# Antibody Fv design against Sediminispirochaeta acylphosphatase

This site on the acylphosphatase from Sediminispirochaeta mixes aromatic and aliphatic side chains with charges of both signs, spread over strands, a helix and loops. A binder has to cover the greasy patches without leaving polar groups unpartnered. All structures and binding outcomes here are computational estimates, and none has been measured.

Target: MNLAAYRITVSGRVQGVGFRYSAKLAADRARINGWVRNEYDGSVLLYAEGSLKACQTFIAWCRKGPSMARIDTVRVKEVSPEGIRGFSVRY

Starting Fv: VH: EVQLQQSGTVLARPGASVKMSCKASGYTFDDLHIHWVKQRPGQGLEWIGTINAFLESESYNQKFKGKAKLTAVTSASTAYMEVSSLTNEDSAVYYCTRRLYSEKEGKGYWGQGTSVTVSS VL: DVLMTQTPLSLPVSLGDQASISCRSSQSLKDSFSPAEIEWYLQKPGQSPKLLIYKSKKRASGVPDRFSGSGSGTDFTLKISRVEAEDLGVYYCFQRDFGYTFGGGTKLEIK

In silico complex, binder last:
Amino acid sequence: MNLAAYRITVSGRVQGVGFRYSAKLAADRARINGWVRNEYDGSVLLYAEGSLKACQTFIAWCRKGPSMARIDTVRVKEVSPEGIRGFSVRY
Amino acid sequence: EVQLQQSGTVLARPGASVKMSCKASGYTFDDLHIHWVKQRPGQGLEWIGTINAFLESESYNQKFKGKAKLTAVTSASTAYMEVSSLTNEDSAVYYCTRRLYSEKEGKGYWGQGTSVTVSS
Amino acid sequence: DVLMTQTPLSLPVSLGDQASISCRSSQSLKDSFSPAEIEWYLQKPGQSPKLLIYKSKKRASGVPDRFSGSGSGTDFTLKISRVEAEDLGVYYCFQRDFGYTFGGGTKLEIK
């Protein structure tokens, strides 16, 4: 099975709006392994790995976010897979 | 087995354009993420740009913006690079390359190169 | 943006020697979560480059364990524990953290 992996940076009003918990739910539904955390600059940083199709689904979710978020930009960078299992919220 | 097959040698005149291709084969694959690399005779490797047809994204080395244009046709598993306004400095071998990963290992695939010679 | 400086430019060795090739970036390549996306390639005369190492230290498929990669931040190293004839050629480092940049190359050759 071929793996894809991405770093995703989401900017906007994205902290304090349930983004990290919603991302975990979205990742579990899409079968994405990785993690999500808040950054000091107000952005949310995510790491996602899985099948290409799963990554596409998850990235599309990141472009929308939860209902209370305002998404200004979503930057996606392809990276090498790390091989982690599960999707965690990091603080 | 995965292969990257590049189009053949090009002899071109200054001021012309050349469009070269890179066809991926050997595995059914929806993703087409290709990097392009230039190497002049006796010189090192120089990154030109990358295209990911699945994410509809492309990125260029600033040196090659306006000089190189990357496109892809995912249904044909083929990436293309067009180099315009050719000069002698564009005479080089041009490689395409991609990476594939599994849970345990990574693989790098390179095409055989397309030689471009620009002469008057 | 990010320059990759390789040293030495030429590395003469005897077969069986240990070889060490250095690559230094003009700025730190750390991001908040993963090792730097450094790759190492070998190009033998008349051939396309071949991937040796990715993600700074992971060997690509089929690469012998005498090759190892290490480093972080600005300083990265490729080591060959016992050079064999098939290892001769030009080695390039490549960073994928901030844009995409090759180093200038290091020629591994017989003394």
């Amino acid at each position: 099975m071929n793996l894809a992996a991405y770093r995703i940076t989401v900017s906007g009003r994205v902290q304090g709006v349930g983004f990290r918990y919603s991302a975990k739910l979205a990742a579990d539904r899409a079968r994405i392994n990785g993690w999500v955390r808040n950054e000091y600059d107000g952005s949310v940083l995510l790491y996602a790995e899985g099948s290409l199709k799963a990554c596409q689904t998850f990235i599309a979710w990141c472009r929308k976010g939860p209902s209370m978020a305002r998404i200004d930009t979503v930057r996606v960078k392809e990276v090498s897979p790390e091989g982690i299992r599960g999707f965690s919220v990091r603080y | 087995e995965v292969q990257l097959q590049q189009s053949g040698t090009v002899l071109a005149r200054p001021g012309a354009s050349v469009k070269m291709s890179c066809k991926a084969s050997g595995y059914t694959f929806d993703d087409l993420h290709i990097h392009w690399v230039k190497q002049r005779p006796g010189q090192g490797l120089e990154w030109i740009g990358t295209i990911n047809a699945f994410l509809e994204s492309e990125s260029y080395n600033q040196k090659f913006k306006g000089k190189a244009k990357l496109t892809a046709v995912t249904s044909a598993s083929t990436a293309y690079m067009e180099v315009s306004s050719l000069t002698n400095e564009d005479s080089a071998v041009y490689y395409c390359t991609r990476r594939l990963y599994s849970e345990k290992e990574g693989k790098g695939y390179w095409g055989q190169g397309t030689s471009v010679t620009v002469s008057s | 943006d990010v320059l990759m400086t390789q040293t030495p430019l030429s590395l003469p060795v005897s077969l069986g020697d240990q070889a060490s090739i250095s690559c230094r970036s003009s700025q730190s390549l750390k991001d908040s979560f993963s090792p730097a996306e450094i790759e190492w390639y070998l190009q033998k005369p008349g051939q396309s480059p071949k991937l040796l190492i990715y993600k700074s230290k992971k060997r690509a498929s089929g690469v012998p364990d005498r090759f190892s990669g290490s480093g972080s931040g600005t300083d990265f190293t490729l080591k060959i524990s016992r050079v064999e004839a098939e290892d001769l050629g030009v080695y390039y480092c490549f960073q994928r953290d901030f844009g995409y940049t090759f180093g200038g190359g290091t020629k591994l050759e017989i003394k």

Binder residues are marked HC (heavy chain) or LC (light chain), and unmarked residues belong to the target. Numbering is sequential along each chain. Each trial is compared with the baseline, the best design so far, and swaps carry forward only where stated.

## Trial 1: HC H33Y, LC S34Y, LC R96H

HC His33 lies against Glu78 and hydrogen-bonds to it, LC Ser34 grazes Arg7 and Glu82, and LC Arg96 makes a backbone hydrogen bond with Lys77. Swapping all three lowers predicted affinity sharply. No reliable pose emerges, so crowding by the new rings is only a guess.

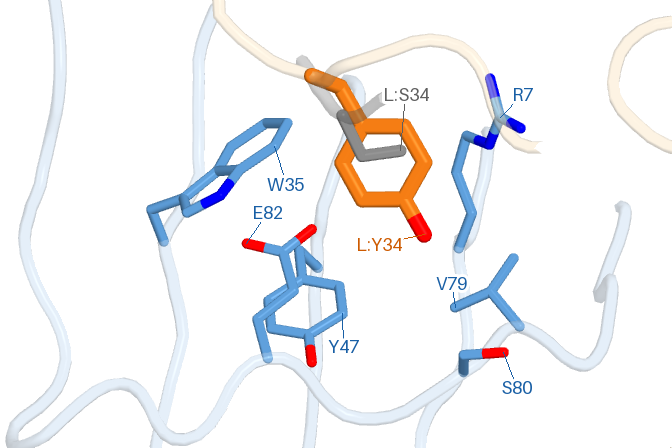
LC S34Y near Arg7, Trp35 and Glu82, with the old side chain gray, the new one orange and target residues blue. Only one of the repeated predictions is pictured each time, with dashes for its possible hydrogen bonds; the text counts only contacts that most of the models share.

## Trial 2: HC S102N, LC Y54F

HC Ser102 brushes Met1 and Leu3, while LC Tyr54, a framework residue, rests on Ser80. The predicted effect is about neutral, and the baseline stays. HC Asn102 also brushes Asn2, and LC Phe54 keeps the Ser80 contact, suggesting that the tyrosine hydroxyl is dispensable.

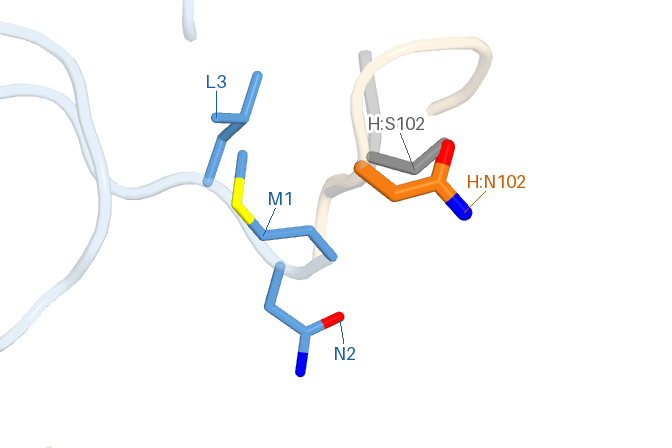
HC S102N with Met1, Asn2 and Leu3.

## Trial 3: HC D31W, HC Y101R, LC F33Y

HC Asp31 touches Leu52 and sits near the like-charged Glu78. HC Tyr101 pairs backbone to backbone with Leu3 and covers Ser80 and Pro81. LC Phe33 leans on Trp35 and Arg37. The predicted effect is strongly negative. Without a trustworthy pose, no single swap can be blamed.

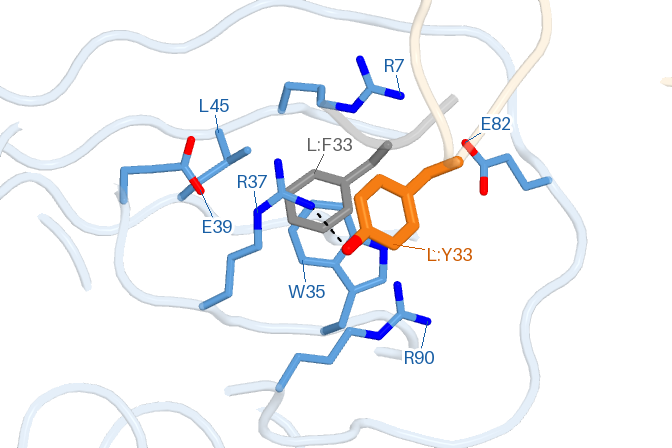
LC F33Y near Arg7, Trp35 and Arg37.

## Trial 4: HC F29S, HC D30S, HC E103G

HC Phe29 has no consistent target contact, HC Asp30 skims Leu52, and HC Glu103 lies against Leu3. Predicted affinity rises, and all three swaps enter the baseline.

Neither serine holds a lasting contact and HC Gly103 only grazes Met1 and Leu3, but LC Ser34 now settles against Glu82. Removing carboxylates from beside leucines may reduce the cost of shedding water.

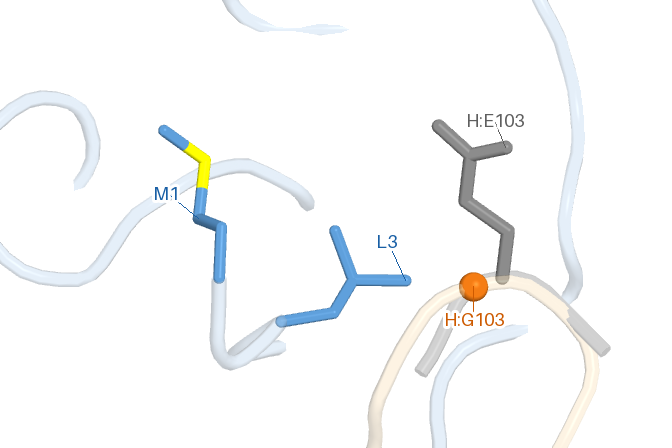
HC E103G with Met1 and Leu3.

## Trial 5: HC N52R, LC F33I, LC Y54R

HC Asn52 lightly touches Glu78, LC Phe33 meets Trp35 and Arg37, and LC Tyr54 sits on Ser80. A large fall in predicted affinity follows. The variant cannot be placed with confidence, so whether HC Arg52 could pair with Glu78 is unknown. Losing the aromatic faces may contribute.

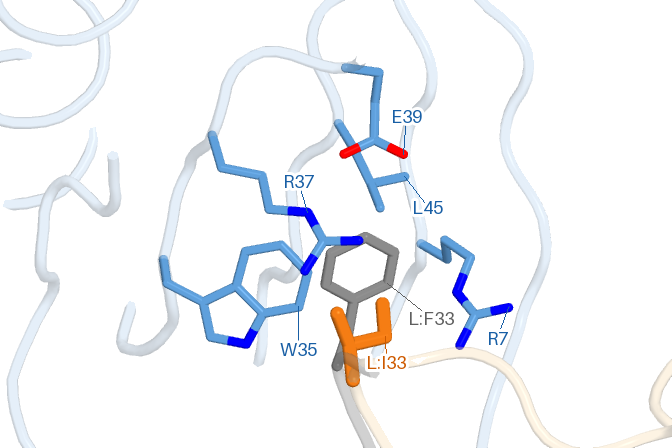
LC F33I near Trp35, Arg37 and Leu45.

## Trial 6: HC G103W, LC S34L

HC Gly103 is just within reach of Met1 and Leu3, and LC Ser34 contacts Glu82. The predicted effect is positive, and this pair joins the baseline.

HC Trp103 only skims Leu3, as LC Leu34 does Glu82. The gains lie elsewhere: HC Leu100 and HC Ser102 close on Met1, and HC Tyr101 adds a backbone hydrogen bond to Asn2. CDR-H3 probably sits better against the target's N-terminus. Both glycine and tryptophan at HC 103 accompany gains, so size alone is an unlikely explanation.

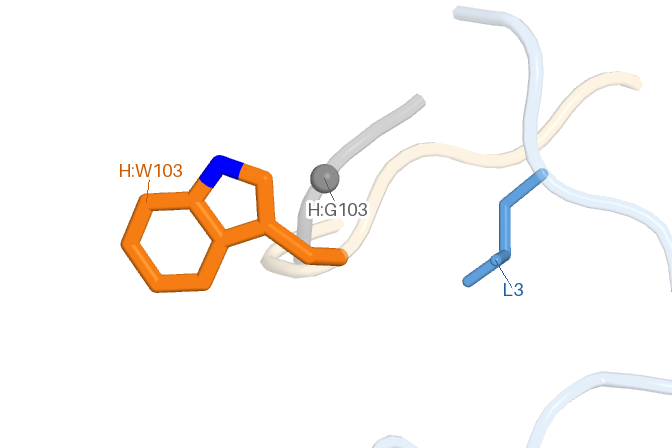
HC G103W with Leu3.

## Trial 7: LC S32D, LC K58I

LC Ser32 brushes Arg37, while LC Lys58 lies along Glu82 and hydrogen-bonds to its backbone. Here predicted affinity falls. Neither new residue keeps a stable contact, and LC Lys55 leaves Pro81. Isoleucine's side chain cannot donate a hydrogen bond, which plausibly loosens the hold on this loop.

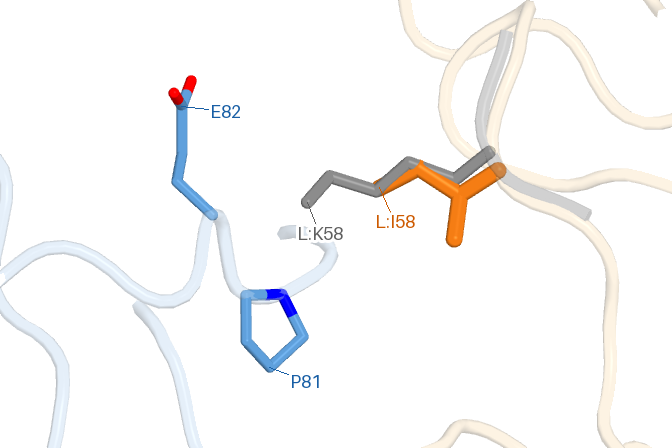
LC K58I with Pro81 and Glu82.

## Trial 8: HC Y27F, HC L55F

HC Tyr27 grazes Met1 and Asn2, and HC Leu55 nestles against Tyr6 and Val76. The pair has a large negative predicted effect. HC Phe27 loses touch, and HC Phe55 trades Val76 for Ile59. Neighboring HC Phe54 loses Tyr6 and Ile59, and HC Leu100 loses Met1. The added ring may displace its neighbor.

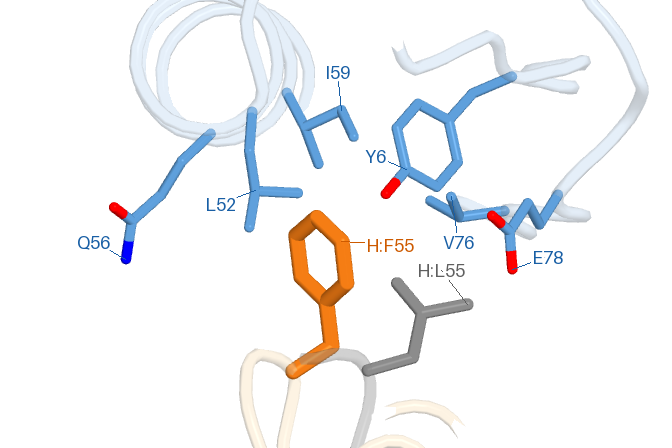
HC L55F among Tyr6, Ile59 and Val76.

## Trial 9: HC S102Y, LC E37L, LC D97N

HC Ser102 contacts Met1, and LC Asp97 lightly touches Arg7 and Lys77. LC Glu37 rests on Val79 and Ser80, hydrogen-bonding to the serine's side chain and backbone. Predicted affinity drops steeply, with no dependable pose. Leucine cannot reproduce the glutamate's hydrogen bonds, making LC E37L one suspect.

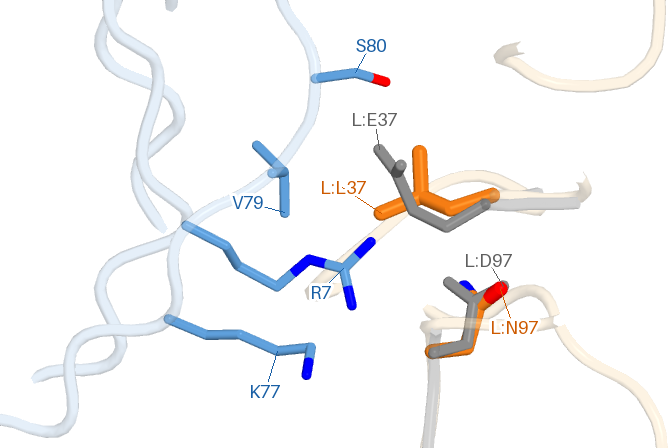
LC E37L and LC D97N, overlaid on the earlier design's pose, with Arg7, Lys77, Val79 and Ser80.

## Trial 10: LC D31S, LC Y54A

LC Asp31 skims Arg37 in this baseline, and LC Tyr54 covers Ser80. The predicted effect is heavily negative, and the binding geometry is unresolved. Losing either the ring or an acid near the target's arginines could be responsible.

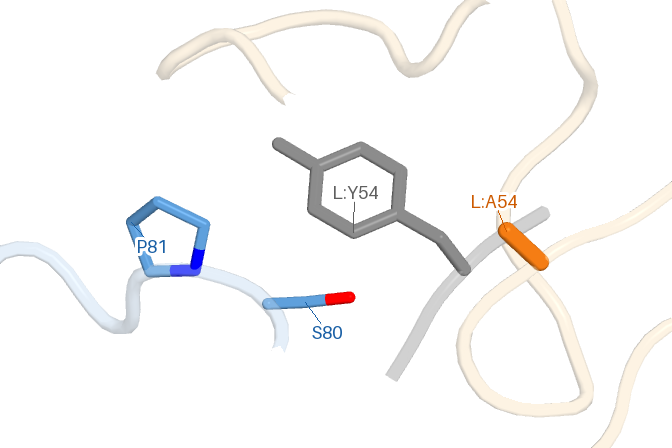
LC Y54A with Ser80 and Pro81.

## Trial 11: HC Y101I, LC P35V

HC Tyr101 bonds backbone to backbone with Asn2 and Leu3 and lies against Leu3, Ser80 and Pro81. LC Pro35 grazes Glu82. Predicted affinity falls a long way.

LC Val35 still grazes Glu82, but HC Ile101 retains only Ser80 and Pro81. HC Ser102 and HC Lys107 release Met1, and HC Phe54 loses Ile59. New contacts from HC Arg99 to Ser80 and LC Leu34 to Glu82 apparently cannot compensate.

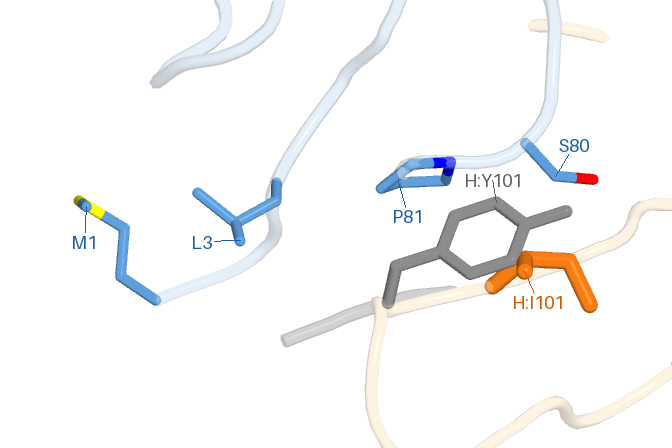
HC Y101I with Met1, Leu3, Ser80 and Pro81.

## Trial 12: HC D31E, HC Y101I

HC Asp31 touches Leu52, and HC Tyr101 links the N-terminus to Ser80 and Pro81. The predicted effect is again strongly negative. HC Glu31 keeps Leu52, and HC Trp103 and LC Lys55 gain Pro81, but the HC 101 backbone pairing and several Met1 contacts vanish.

The repeat implicates HC Y101I, though it is never tested alone. A β-branched side chain may distort the backbone needed for pairing.

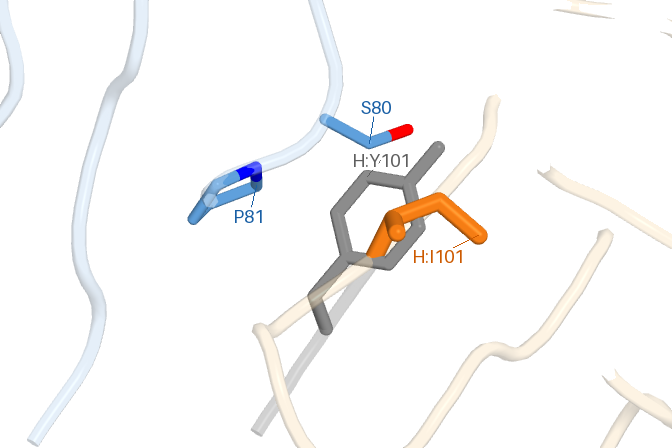
HC Y101I with Ser80 and Pro81, the old binder overlaid on the new pose.

## Trial 13: HC D31N, LC R96S

HC Asp31 rests on Leu52, and LC Arg96 has a backbone hydrogen bond with Lys77. With these swaps predicted affinity rises, and both pass into the baseline.

Both contacts survive, and LC Asp97 adds a backbone hydrogen bond with Lys77. Lost are HC Tyr101's packing against Leu3, LC Lys55's against Pro81, and LC Tyr100's hydrogen bond to Lys77. Each swap may ease repulsion, by removing an acid near Glu78 or a base near Lys77.

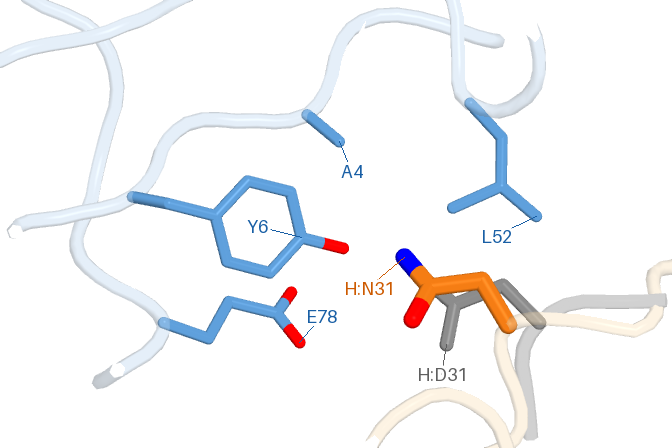
HC D31N with Tyr6, Leu52 and Glu78.

## Trial 14: HC H33N, HC N52I

HC His33 and HC Asn52 both hydrogen-bond to Glu78. Replacing them brings a steep fall in predicted affinity. HC Asn33 keeps its bond, but HC Ile52 merely brushes Tyr6, Val76 and Glu78. HC Leu55 shifts from Val76 to Gln56 and Ile59, and CDR-H3 loses contacts with Met1 and Asn2. Depriving the carboxylate of a donor is a likely cost.

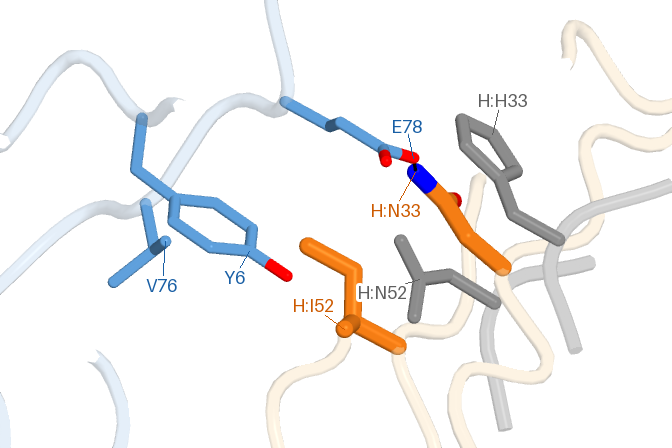
HC H33N and HC N52I with Tyr6, Val76 and Glu78.

## Trial 15: HC F54I, LC F33I, LC Y54L

HC Phe54 spans Tyr6, Leu52, Gln56 and Ile59. LC Phe33 lies against Arg7, Trp35 and Tyr47, and LC Tyr54 against Ser80. The predicted effect is large and negative.

HC Ile54 keeps only Leu52 and Gln56, LC Ile33 meets Trp35 and Arg37, and LC Leu54 hardly reaches Ser80. HC Tyr101 gains a hydrogen bond to Ser80, while LC Lys58 loses its bond to Glu82. Branched chains seem to cover these surfaces less well than rings.

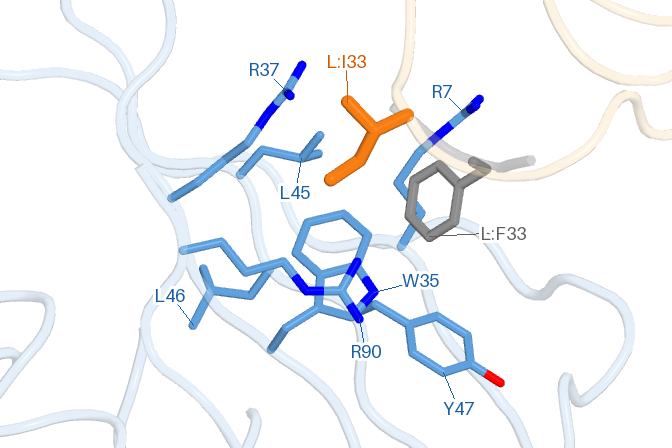
LC F33I with Arg7, Trp35, Arg37 and Tyr47.

## The resulting design

The best design comes from trial 13 and differs from the start by HC F29S, D30S, D31N and E103W, plus LC S34L and R96S. Its predicted affinity is far higher, and its interface is modelled with confidence.

Final Fv: VH: EVQLQQSGTVLARPGASVKMSCKASGYTSSNLHIHWVKQRPGQGLEWIGTINAFLESESYNQKFKGKAKLTAVTSASTAYMEVSSLTNEDSAVYYCTRRLYSWKEGKGYWGQGTSVTVSS VL: DVLMTQTPLSLPVSLGDQASISCRSSQSLKDSFLPAEIEWYLQKPGQSPKLLIYKSKKRASGVPDRFSGSGSGTDFTLKISRVEAEDLGVYYCFQSDFGYTFGGGTKLEIK

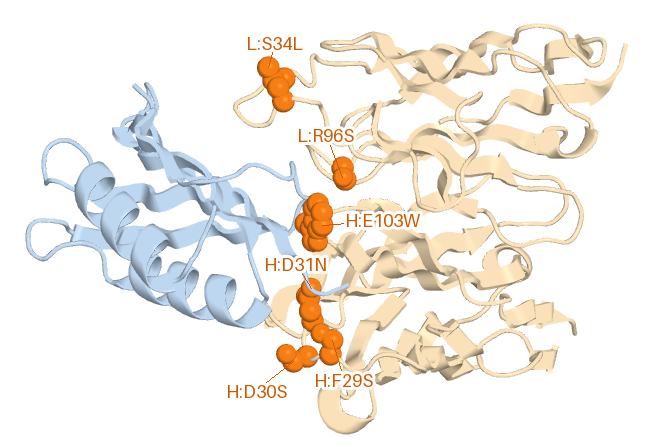
The whole final complex, with the target pale blue, the binder pale orange and side chains that differ from the start as orange spheres.

## What this target wants

Because swaps come in groups, individual preferences are inferences. The predictions favor aromatic rings at HC 54 over Tyr6 and the helix, at LC 33 against Trp35 and Tyr47, and at LC 54 over Ser80. They also favor HC Tyr101, whose backbone pairs with Asn2 and Leu3, and leucine at HC 55.

The modelled polar anchors are HC His33 and HC Asn52 for Glu78, LC Glu37 for Ser80, LC Lys55 and LC Lys58 for Glu82, and LC Asp31 for Arg7. Neutral residues appear preferable at HC 30, HC 31 and HC 103, as does serine at LC 96.

The predictions argue against trading the contact rings for aliphatic chains, adding bulk at HC 55, and replacing hydrogen-bonding anchors with hydrophobic side chains.